Nanobody substitutions against the Clp protease proteolytic subunit

A glutamate on a strand, with a leucine and a loop histidine for neighbours, marks this site on the bacterial ATP-dependent Clp protease proteolytic subunit. Further strands, a helical surface and a loop aspartate complete the area that the binder, a nanobody, covers. All structures and binding outcomes described here are computed rather than measured.

Target sequence: MKKRLILFTVCLLLFFGCDKTKMPYGVGVKNGVGSFVFKGTIASTYIPDALKYFSKNNIRQVVIEVHSPGGSLFEVWRIISLLESYDNEIKYQTRALGLAGSGGFMVFLAGDERLVSRHASFMWHNTKGYGIDEEANKMFDDRSNAYIASRTDMTIDQVREKIKNGEKDWYFGAKEAIALGIAHGYIE

Starting nanobody: QVQLVESGGGLVQAGGSLRLSCAASGSTSVIKRMGWYRQAPGKQRELVAAITSDFSRYYGDFVKGRFTISRGNAKNTVYLQMNSLSVEDTAVYYCAAHRRLGWFDIEEYWGQGTQVTVSS

Co-folded model of the target and the binder:
């Protein structure tokens, strides 16, 4: 009886810690602020577990570093959708320190607050290598360019002008990112 | 608690010049970026020029070389010098200011706008 009660009491007190989801790979918590990094090719594999962990642990502010040349457009949209599914309880600060390019740029723009290193680079372009179907490529590019415009001070036409309607890659730095409303300030 | 007041709009002939002013008042010490935007009837509002607190400048591609953004001595006033105006520059011009007070505390302020009309 006493051993069972002590075990239940200890498990009830440790149950808060015992029932906690283990901290997922690549996830950090410091001073109540969660963190993770998109490094290299954009992938969504760990995002559901990371967000569930933050939610269960009352982590309401999350810092996401984006250091990526991009990835699959569909993985990028999945990441954005997953982040948005927690919009009512988690605020995201995205950071670019090196490169946020292509799909990485889209993930960077998902942040509610967006900060840059003075040395950061960005890249945007239309999709490459998607389909022979010109209409499908146009649809994907229209959606992506509309997303870029919706998160910045640019119109969709201004976004298209930067990439010469898909003929060029647009590379730019931290100063232009701040001036265009892509970023809200420098990492200090 | 930042108020923005634009001035300097009006009617001008094509090829002419105008200088827009935007005076910021209130709690202006943490303004990180000020800019000019324009909106023609039936079009989306678009960025014309911006200047950051570290004096970096940006211009929309359509205004390169013709317009210059600057800050006044007190840094509470922003100017847009518009040269070589064409009828396509006809729009309401808005001043905007952005400040960041801390984590996720980003504020955006807009003026009432000033009409610029360029006649042929």
């Amino acid at each position: 009886m006493k051993k069972r009660l002590i075990l239940f009491t200890v498990c009830l007190l440790l149950f808060f810690g015992c029932d906690k989801t283990k901290m997922p790979y690549g996830v950090g918590v410091k001073n109540g602020v969660g963190s993770f990094v998109f490094k290299g090719t954009i992938a969504s594999t760990y995002i559901p577990d990371a967000l569930k962990y933050f939610s269960k642990n009352n982590i309401r502010q999350v810092v996401i570093e984006v250091h990526s040349p991009g990835g699959s457009l569909f993985e990028v949209w999945r990441i954005i959708s997953l982040l948005e599914s927690y919009d009512n309880e988690i605020k995201y600060q995205t950071r670019a320190l090196g490169l946020a390019g292509s799909g990485g740029f889209m993930v960077f723009l998902a942040g509610d607050e967006r900060l840059v290193s003075r040395h950061a680079s960005f890249m945007w372009h239309n999709t490459k290598g998607y389909g022979i179907d010109e209409e499908a490529n146009k649809m994907f590019d229209d959606r992506s360019n509309a997303y870029i415009a919706s998160r910045t001070d640019m119109t969709i036409d201004q976004v298209r002008e930067k990439i010469k309607n898909g003929e060029k890659d647009w590379y730019f730095g931290a100063k232009e990112a701040i001036a265009l409303g892509i970023a809200h300030g420098y990492i200090e | 608690q930042v108020q923005l007041v634009e001035s300097g709009g009006g009617l001008v002939q094509a090829g002419g010049s105008l200088r827009l002013s935007c005076a910021a008042s209130g709690s202006t010490s943490v303004i990180k970026r000020m800019g000019w935007y324009r909106q023609a009837p039936g079009k989306q509002r678009e960025l014309v020029a911006a200047i950051t607190s570290d004096f970096s400048r940006y211009y929309g591609d359509f205004v390169k070389g013709r317009f210059t953004i600057s800050r006044g001595n007190a840094k509470n006033t922003v100017y847009l010098q518009m040269n070589s105006l064409s009828v396509e520059d006809t729009a309401v011009y808005y001043c905007a200011a952005h400040r960041r007070l801390g984590w996720f505390d980003i504020e955006e302020y807009w003026g009432q706008g000033t009409q610029v009309t360029v006649s042929s």

Numbering runs sequentially along each chain and follows no antibody scheme. Each trial is made from the current lead and compared with it, beginning with the starting nanobody.

In trial 1, the binder bearing Arg33Leu in CDR1 is predicted to underperform the current lead by a wide margin. The binder's Arg33 forms a salt bridge with target Asp153, hydrogen-bonds to the backbone of target Ile178 and Ala179, and rests against that alanine. Leucine can supply neither the charge nor the hydrogen bonds, which may be why the variant cannot be placed reliably on the target.

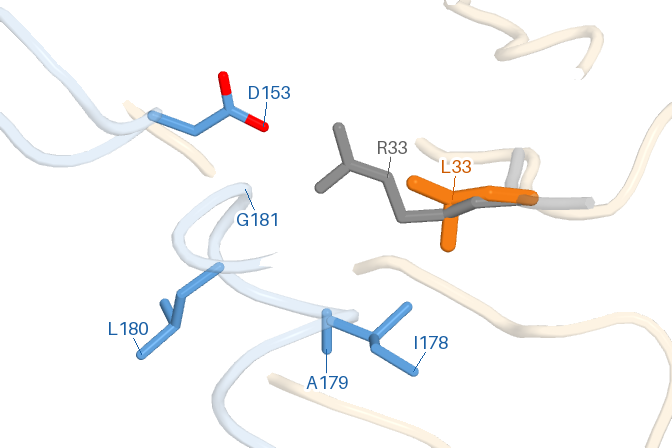
Arg33Leu laid onto the earlier design's pose, with the old side chain in gray, the new one in orange, and target residues including Asp153, Ile178 and Ala179 in blue. Throughout, dashed lines are the polar contacts of just the one model drawn; only those that persist from model to model count as bonds in the text.

Trial 2 makes Phe104Trp in CDR3, and one would expect this variant to bind far more weakly than the current lead. The binder's Phe104 nestles among target Gln61, Lys91, Tyr92, Gln93, Asp112 and Glu113, and its backbone hydrogen-bonds to that glutamate. Tryptophan yields no dependable bound structure. Since it is also aromatic, the likely problem is the size or shape of its double ring.

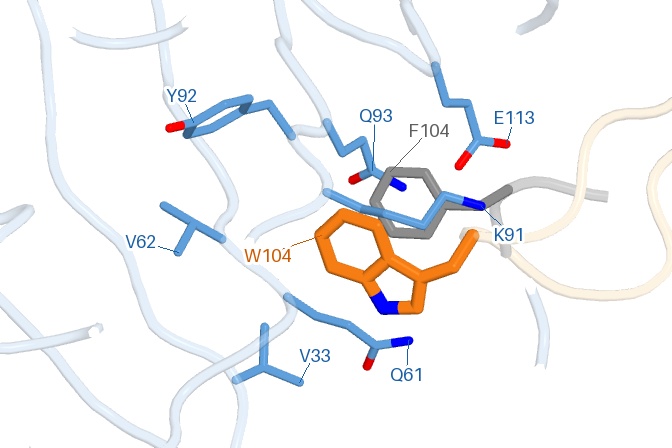
Phe104Trp with target residues including Gln61, Lys91, Tyr92, Gln93 and Glu113.

After Asp54Glu/Ile106Phe in trial 3, the predicted affinity is about the same. In CDR2, Glu54 keeps the aspartate's salt bridge to target Arg118 but leans against target Tyr186 instead of hydrogen-bonding to it. In CDR3, Phe106 touches target Glu113 and His184, as isoleucine does, and also reaches Asp112. The binder's Asp61 comes into contact with target Glu161. The changes may each be neutral or may cancel, and neither is carried forward.

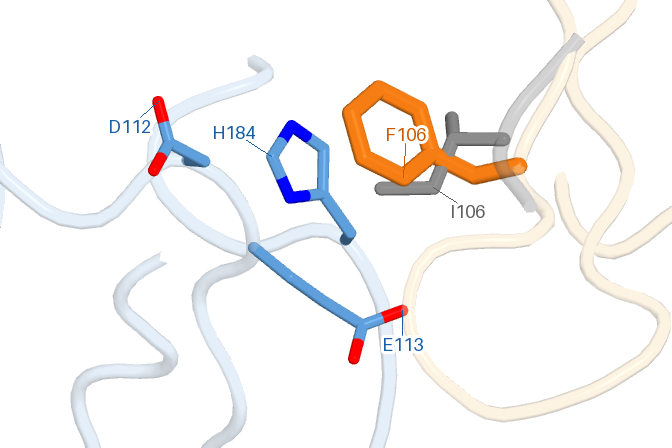
Ile106Phe beside target Asp112, Glu113 and His184.

With Arg33Gln applied in trial 4, binding is predicted to be sharply reduced. Glutamine can donate hydrogen bonds, but it is neutral and shorter than arginine, and no convincing complex emerges. Together with the leucine result, this suggests that polarity alone is insufficient: linking target Asp153 to the helix backbone at Ile178 and Ala179 seems to take arginine's charge and reach.

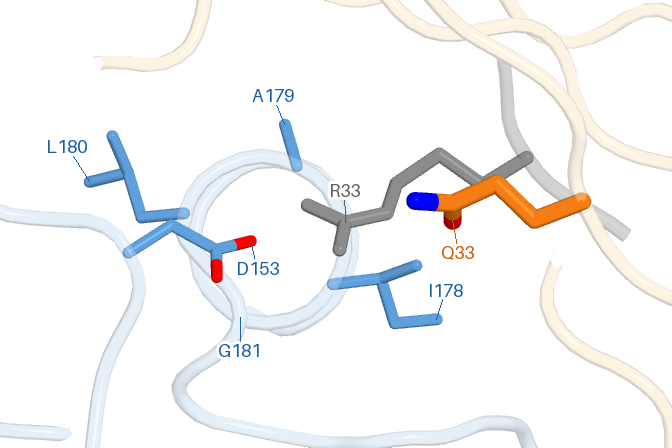
Arg33Gln near target Asp153 and the stretch from Ile178 to Gly181.

Trial 5, Arg57Thr in CDR2, comes out as a predicted improvement and becomes the current lead. Neither arginine nor threonine makes lasting contact with the target from this position. Elsewhere, binder Asp61 gains contact with target Glu161, binder Asp54 loses its salt bridge to target Arg118, and binder Tyr58 leaves target Ala179. These shifts do not explain the gain, though an indirect effect on the loop's shape or charge is possible.

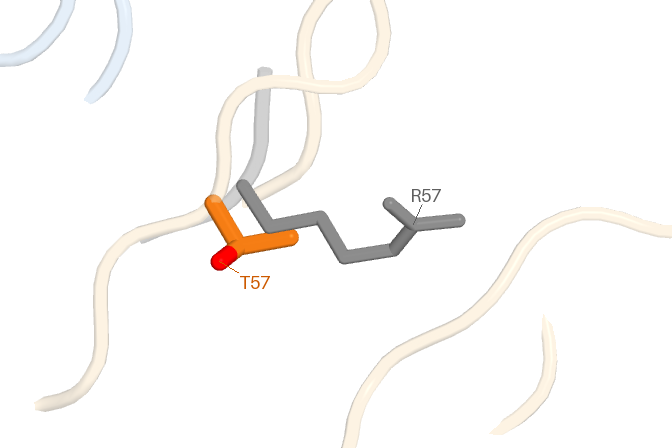
Arg57Thr, with no target residue close enough to be drawn.

The prediction for Phe104Asp in trial 6 is severely impaired binding. The ring that lies against the target's strands gives way to a short, negatively charged side chain, and the variant has no well-defined position on the target. Aspartate probably costs both the ring's broad packing and some repulsion from target Asp112 and Glu113.

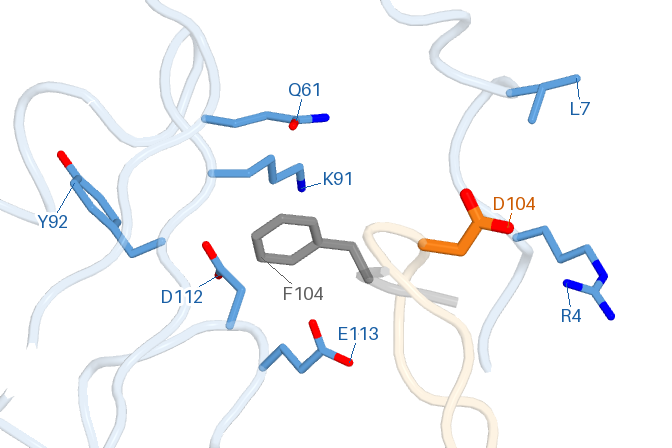
Phe104Asp with target residues including Gln61, Lys91, Tyr92, Asp112 and Glu113.

Trial 7 makes Lys32Tyr in CDR1, a variant expected to bind much more tightly than the current lead. Lysine only grazes target His184, whereas tyrosine settles against both His184 and Ile178. The binder's Glu108 also no longer sits close to the like-charged target Asp153. A flat aromatic ring plausibly covers a histidine and an aliphatic side chain better than a flexible, charged lysine can. The current lead now carries Lys32Tyr/Arg57Thr.

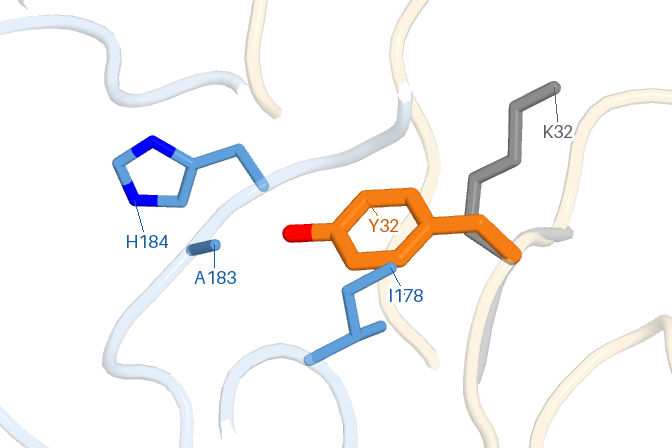
Lys32Tyr beside target Ile178, Ala183 and His184.

In trial 8, the binder bearing Arg100His in CDR3 is predicted to underperform the current lead. Arginine forms a salt bridge with target Glu113 and lies along that residue, Leu115 and His184. Histidine manages only a hydrogen bond to the glutamate. The binder's Trp103 gains packing and a hydrogen bond with target Gln61, but this apparently does not repay the lost charge pairing and surface contact.

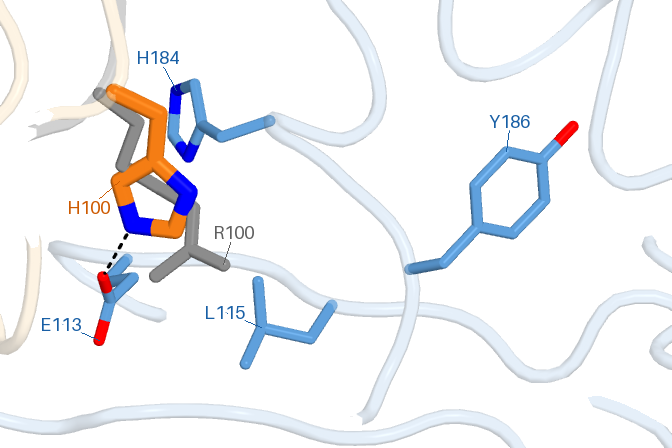
Arg100His with target Glu113, Leu115, His184 and Tyr186.

After Val30Gly/Ile106Leu in trial 9, the computed affinity is higher, and both substitutions join the current lead. Binder position 30, in CDR1, has no persistent target contact before or after. Leu106 meets the same target residues as isoleucine, Glu113 and His184, so the contacts leave the gain unexplained. Glycine may let CDR1 relax, or leucine's branching may fit better, but neither can be credited separately.

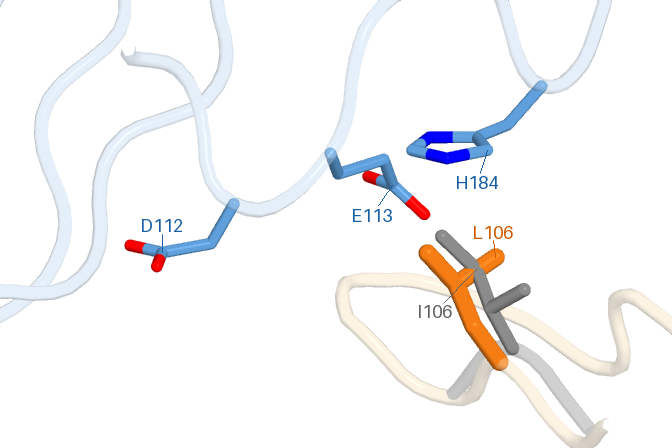
Ile106Leu beside target Asp112, Glu113 and His184.

With Arg100Ser applied in trial 10, modelled binding is reduced. The salt bridge to target Glu113 and the packing against Leu115 and His184 give way to faint contact with Glu113 and His184. Serine is uncharged and seems too short to engage this patch. A new hydrogen bond from binder Trp103 to target Gln61 again fails to make up the difference.

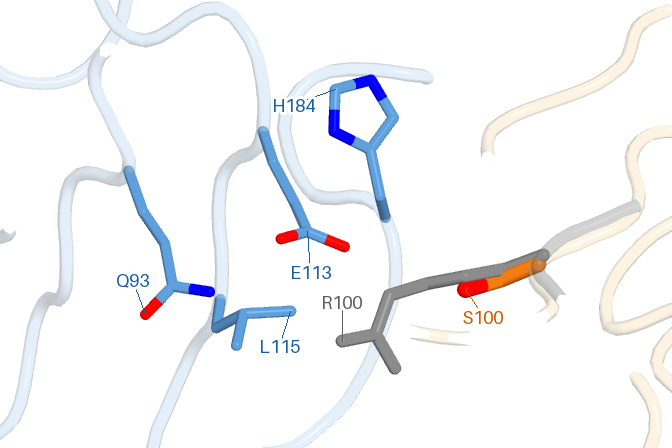
Arg100Ser with target Gln93, Glu113, Leu115 and His184.

Trial 11, Phe104Ile, amounts to a predicted setback. Isoleucine keeps the backbone hydrogen bond to target Glu113 and still contacts Lys91, Tyr92, Asp112 and Glu113, but it no longer reaches Gln61 or Gln93. The binder's Trp103 trades target Val33 for Gln93, and its Arg100 adds packing against target Glu113. The penalty is milder than with tryptophan or aspartate, although those are judged against earlier leads. A medium-sized hydrophobic side chain appears to do part of phenylalanine's job.

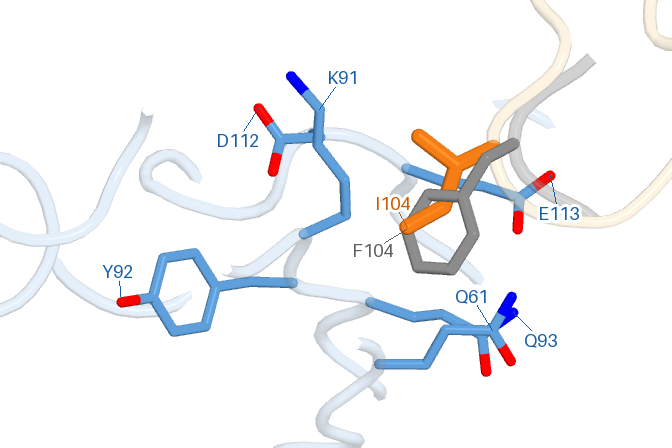
Phe104Ile among target Gln61, Lys91, Tyr92, Gln93, Asp112 and Glu113.

For Arg100Leu in trial 12, the computed result is greatly impaired binding. Leucine forfeits the salt bridge and merely brushes target Glu113, Leu115 and His184, while binder Trp103 picks up target Gln93. Hydrophobicity thus seems a poor replacement for arginine, even near the target's leucine. The loss may exceed that with histidine or serine because a bulky nonpolar group sits by the glutamate without offering it a polar partner.

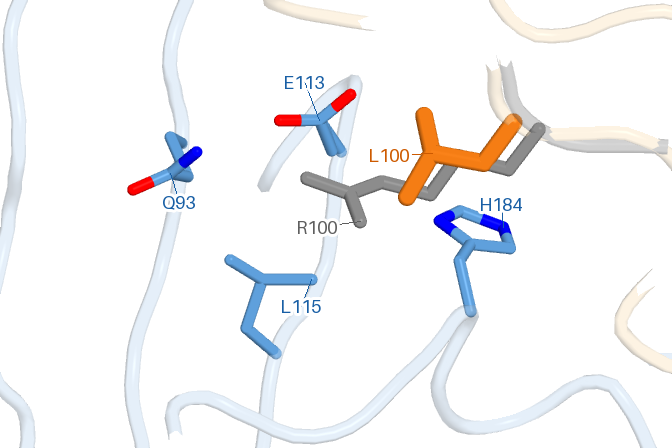
Arg100Leu with target Gln93, Glu113, Leu115 and His184.

In trial 13, the binder bearing Tyr58Glu/Arg100Tyr is predicted to fall far short of the current lead. In CDR2, Tyr58 rests on target Lys162 and Leu180. Glutamate there forms a salt bridge with Lys162 and contacts Glu176, Ala179 and Leu180, but brings its negative charge close to that of Glu176. The binder's Tyr100 hydrogen-bonds to target Glu113 and lies against it and Leu115, without arginine's salt bridge or its contact with His184. Either substitution could be responsible, and the new salt bridge does not rescue the pair.

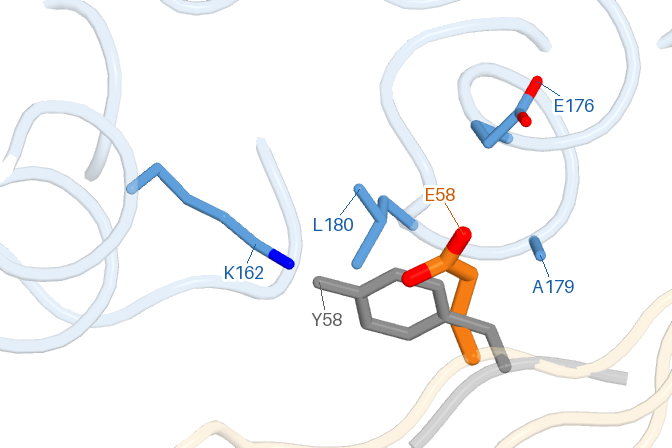
Tyr58Glu beside target Lys162, Glu176, Ala179 and Leu180.

Trial 14 makes Leu106His, and one would expect weaker binding than with the current lead. Histidine retains leucine's contacts with target Glu113 and His184 and adds a hydrogen bond to the backbone of target Asp112. That bond may not cover the cost of drawing a polar ring out of water. This reading fits the nonpolar isoleucine, phenylalanine and leucine, all of which appear tolerated here.

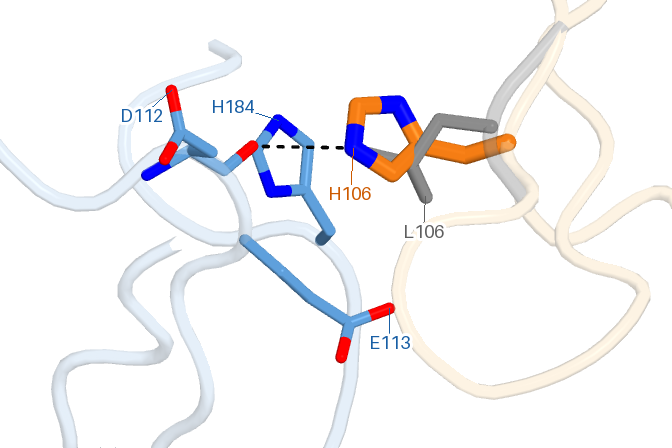
Leu106His beside target Asp112, Glu113 and His184.

After Tyr32His/Thr52Lys in trial 15, the predicted affinity is far lower. In the current lead, Tyr32 covers target Ile178 and His184, while Thr52 in CDR2 sits against target Ile178 and Ala179. The variant gives no trustworthy bound arrangement, so its contacts are unknown. Both substitutions face the same stretch of helix, where histidine may cover too little or lysine may be too long, and their effects cannot be separated.

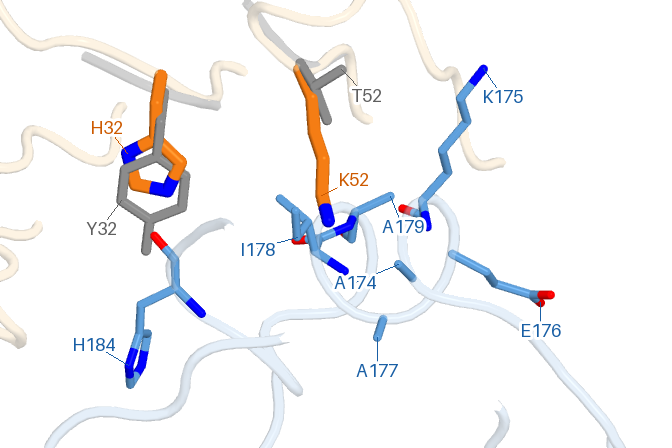
Tyr32His/Thr52Lys laid onto the earlier design's pose, with target Ala174 through Ala179 and His184.

With Arg100Ala applied in trial 16, binding is expected to be reduced. Alanine loses target Glu113 and Leu115 and keeps only a glancing contact with His184. The binder's Asp61 also stops resting against target Glu161. Because alanine removes most of the side chain and adds nothing, the result suggests that arginine's own interactions contribute.

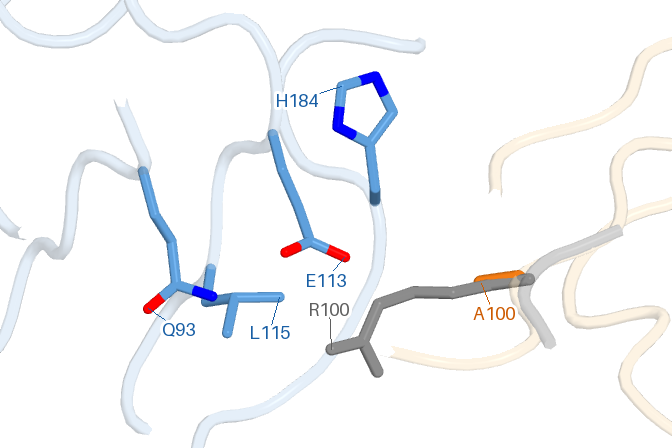
Arg100Ala with target Gln93, Glu113, Leu115 and His184.

Trial 17, Arg100Tyr/Phe104Lys, is a large predicted setback. The binder's Tyr100 replaces the salt bridge with hydrogen bonds to target Gln93 and Glu113, and lies against Glu113 and Leu115. Its Lys104 only skims target Lys91 and Glu113, giving up phenylalanine's broad packing and backbone hydrogen bond. Binder Trp103 shifts from target Val33 to Lys91 and Gln93. Both positions are sensitive when changed alone, so both may share in the loss.

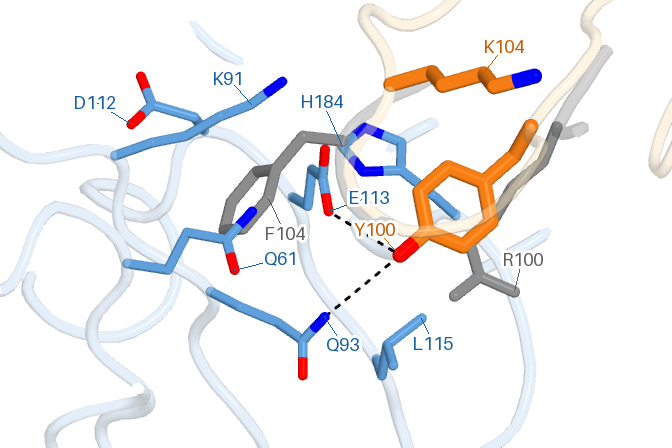
Arg100Tyr/Phe104Lys with target residues including Lys91, Gln93, Glu113, Leu115 and His184.

The prediction for Asp54Phe/Phe104Asp in trial 18 is heavily impaired binding. In the current lead, Asp54 hardly reaches target Lys175 and Tyr186, whereas Phe104 is closely packed against the target's strands. No reliable complex is obtained for the variant. Phe104Asp alone causes a large predicted loss in trial 6 and could account for this one, so little can be concluded about Asp54Phe.

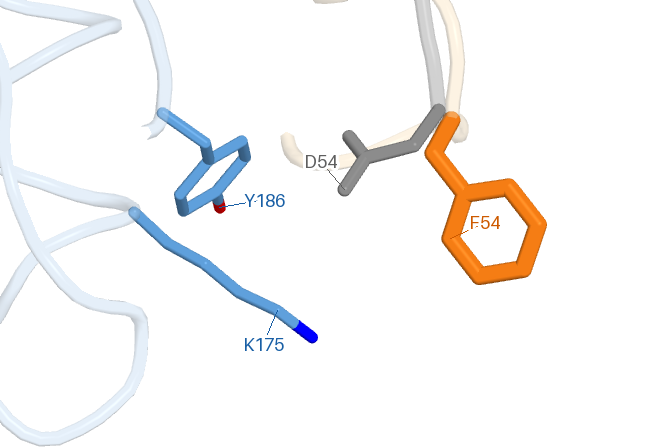
Asp54Phe laid onto the earlier design's pose, near target Lys175 and Tyr186.

The best design overall is the lead from trial 9, which carries Val30Gly/Lys32Tyr/Arg57Thr/Ile106Leu. It ranks far above the starting nanobody in predicted binding, and its interface is modelled with confidence.

Final sequence: QVQLVESGGGLVQAGGSLRLSCAASGSTSGIYRMGWYRQAPGKQRELVAAITSDFSTYYGDFVKGRFTISRGNAKNTVYLQMNSLSVEDTAVYYCAAHRRLGWFDLEEYWGQGTQVTVSS

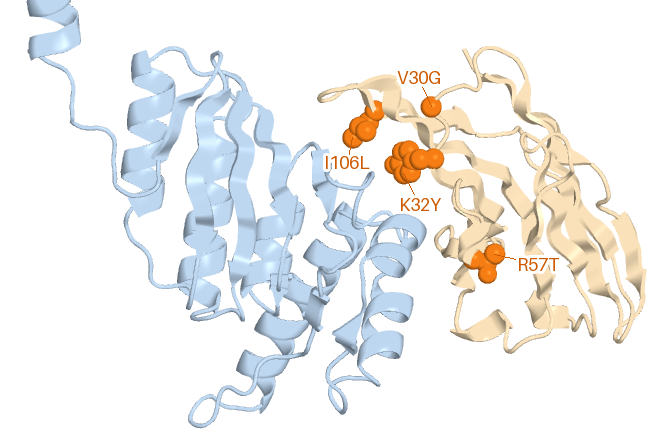
The whole final complex, with the target in pale blue, the binder in pale orange and the side chains that differ from the start as orange spheres.

For this target, the predictions favor an interface carried by binder positions 32, 33, 100 and 104. Arginine is preferred at 33, where it links target Asp153 to the helix backbone, and at 100, where it pairs with target Glu113 and lies across Leu115 and His184. Position 104 favors phenylalanine against the target's strands, and position 32 favors tyrosine over target Ile178 and His184. A nonpolar side chain suits 106, although leucine's gain is seen only together with Gly30, and threonine is favored at 57 for reasons the contacts do not reveal. The binder's Tyr37, Thr52, Tyr58 and Trp103 add supporting contacts, but none is varied alone.

The predictions argue against trading either interface arginine for a neutral residue, against a larger, smaller or charged side chain at 104, and against histidine at 106. They also discourage giving up a salt bridge or a well-fitted nonpolar side chain for the sake of an extra hydrogen bond.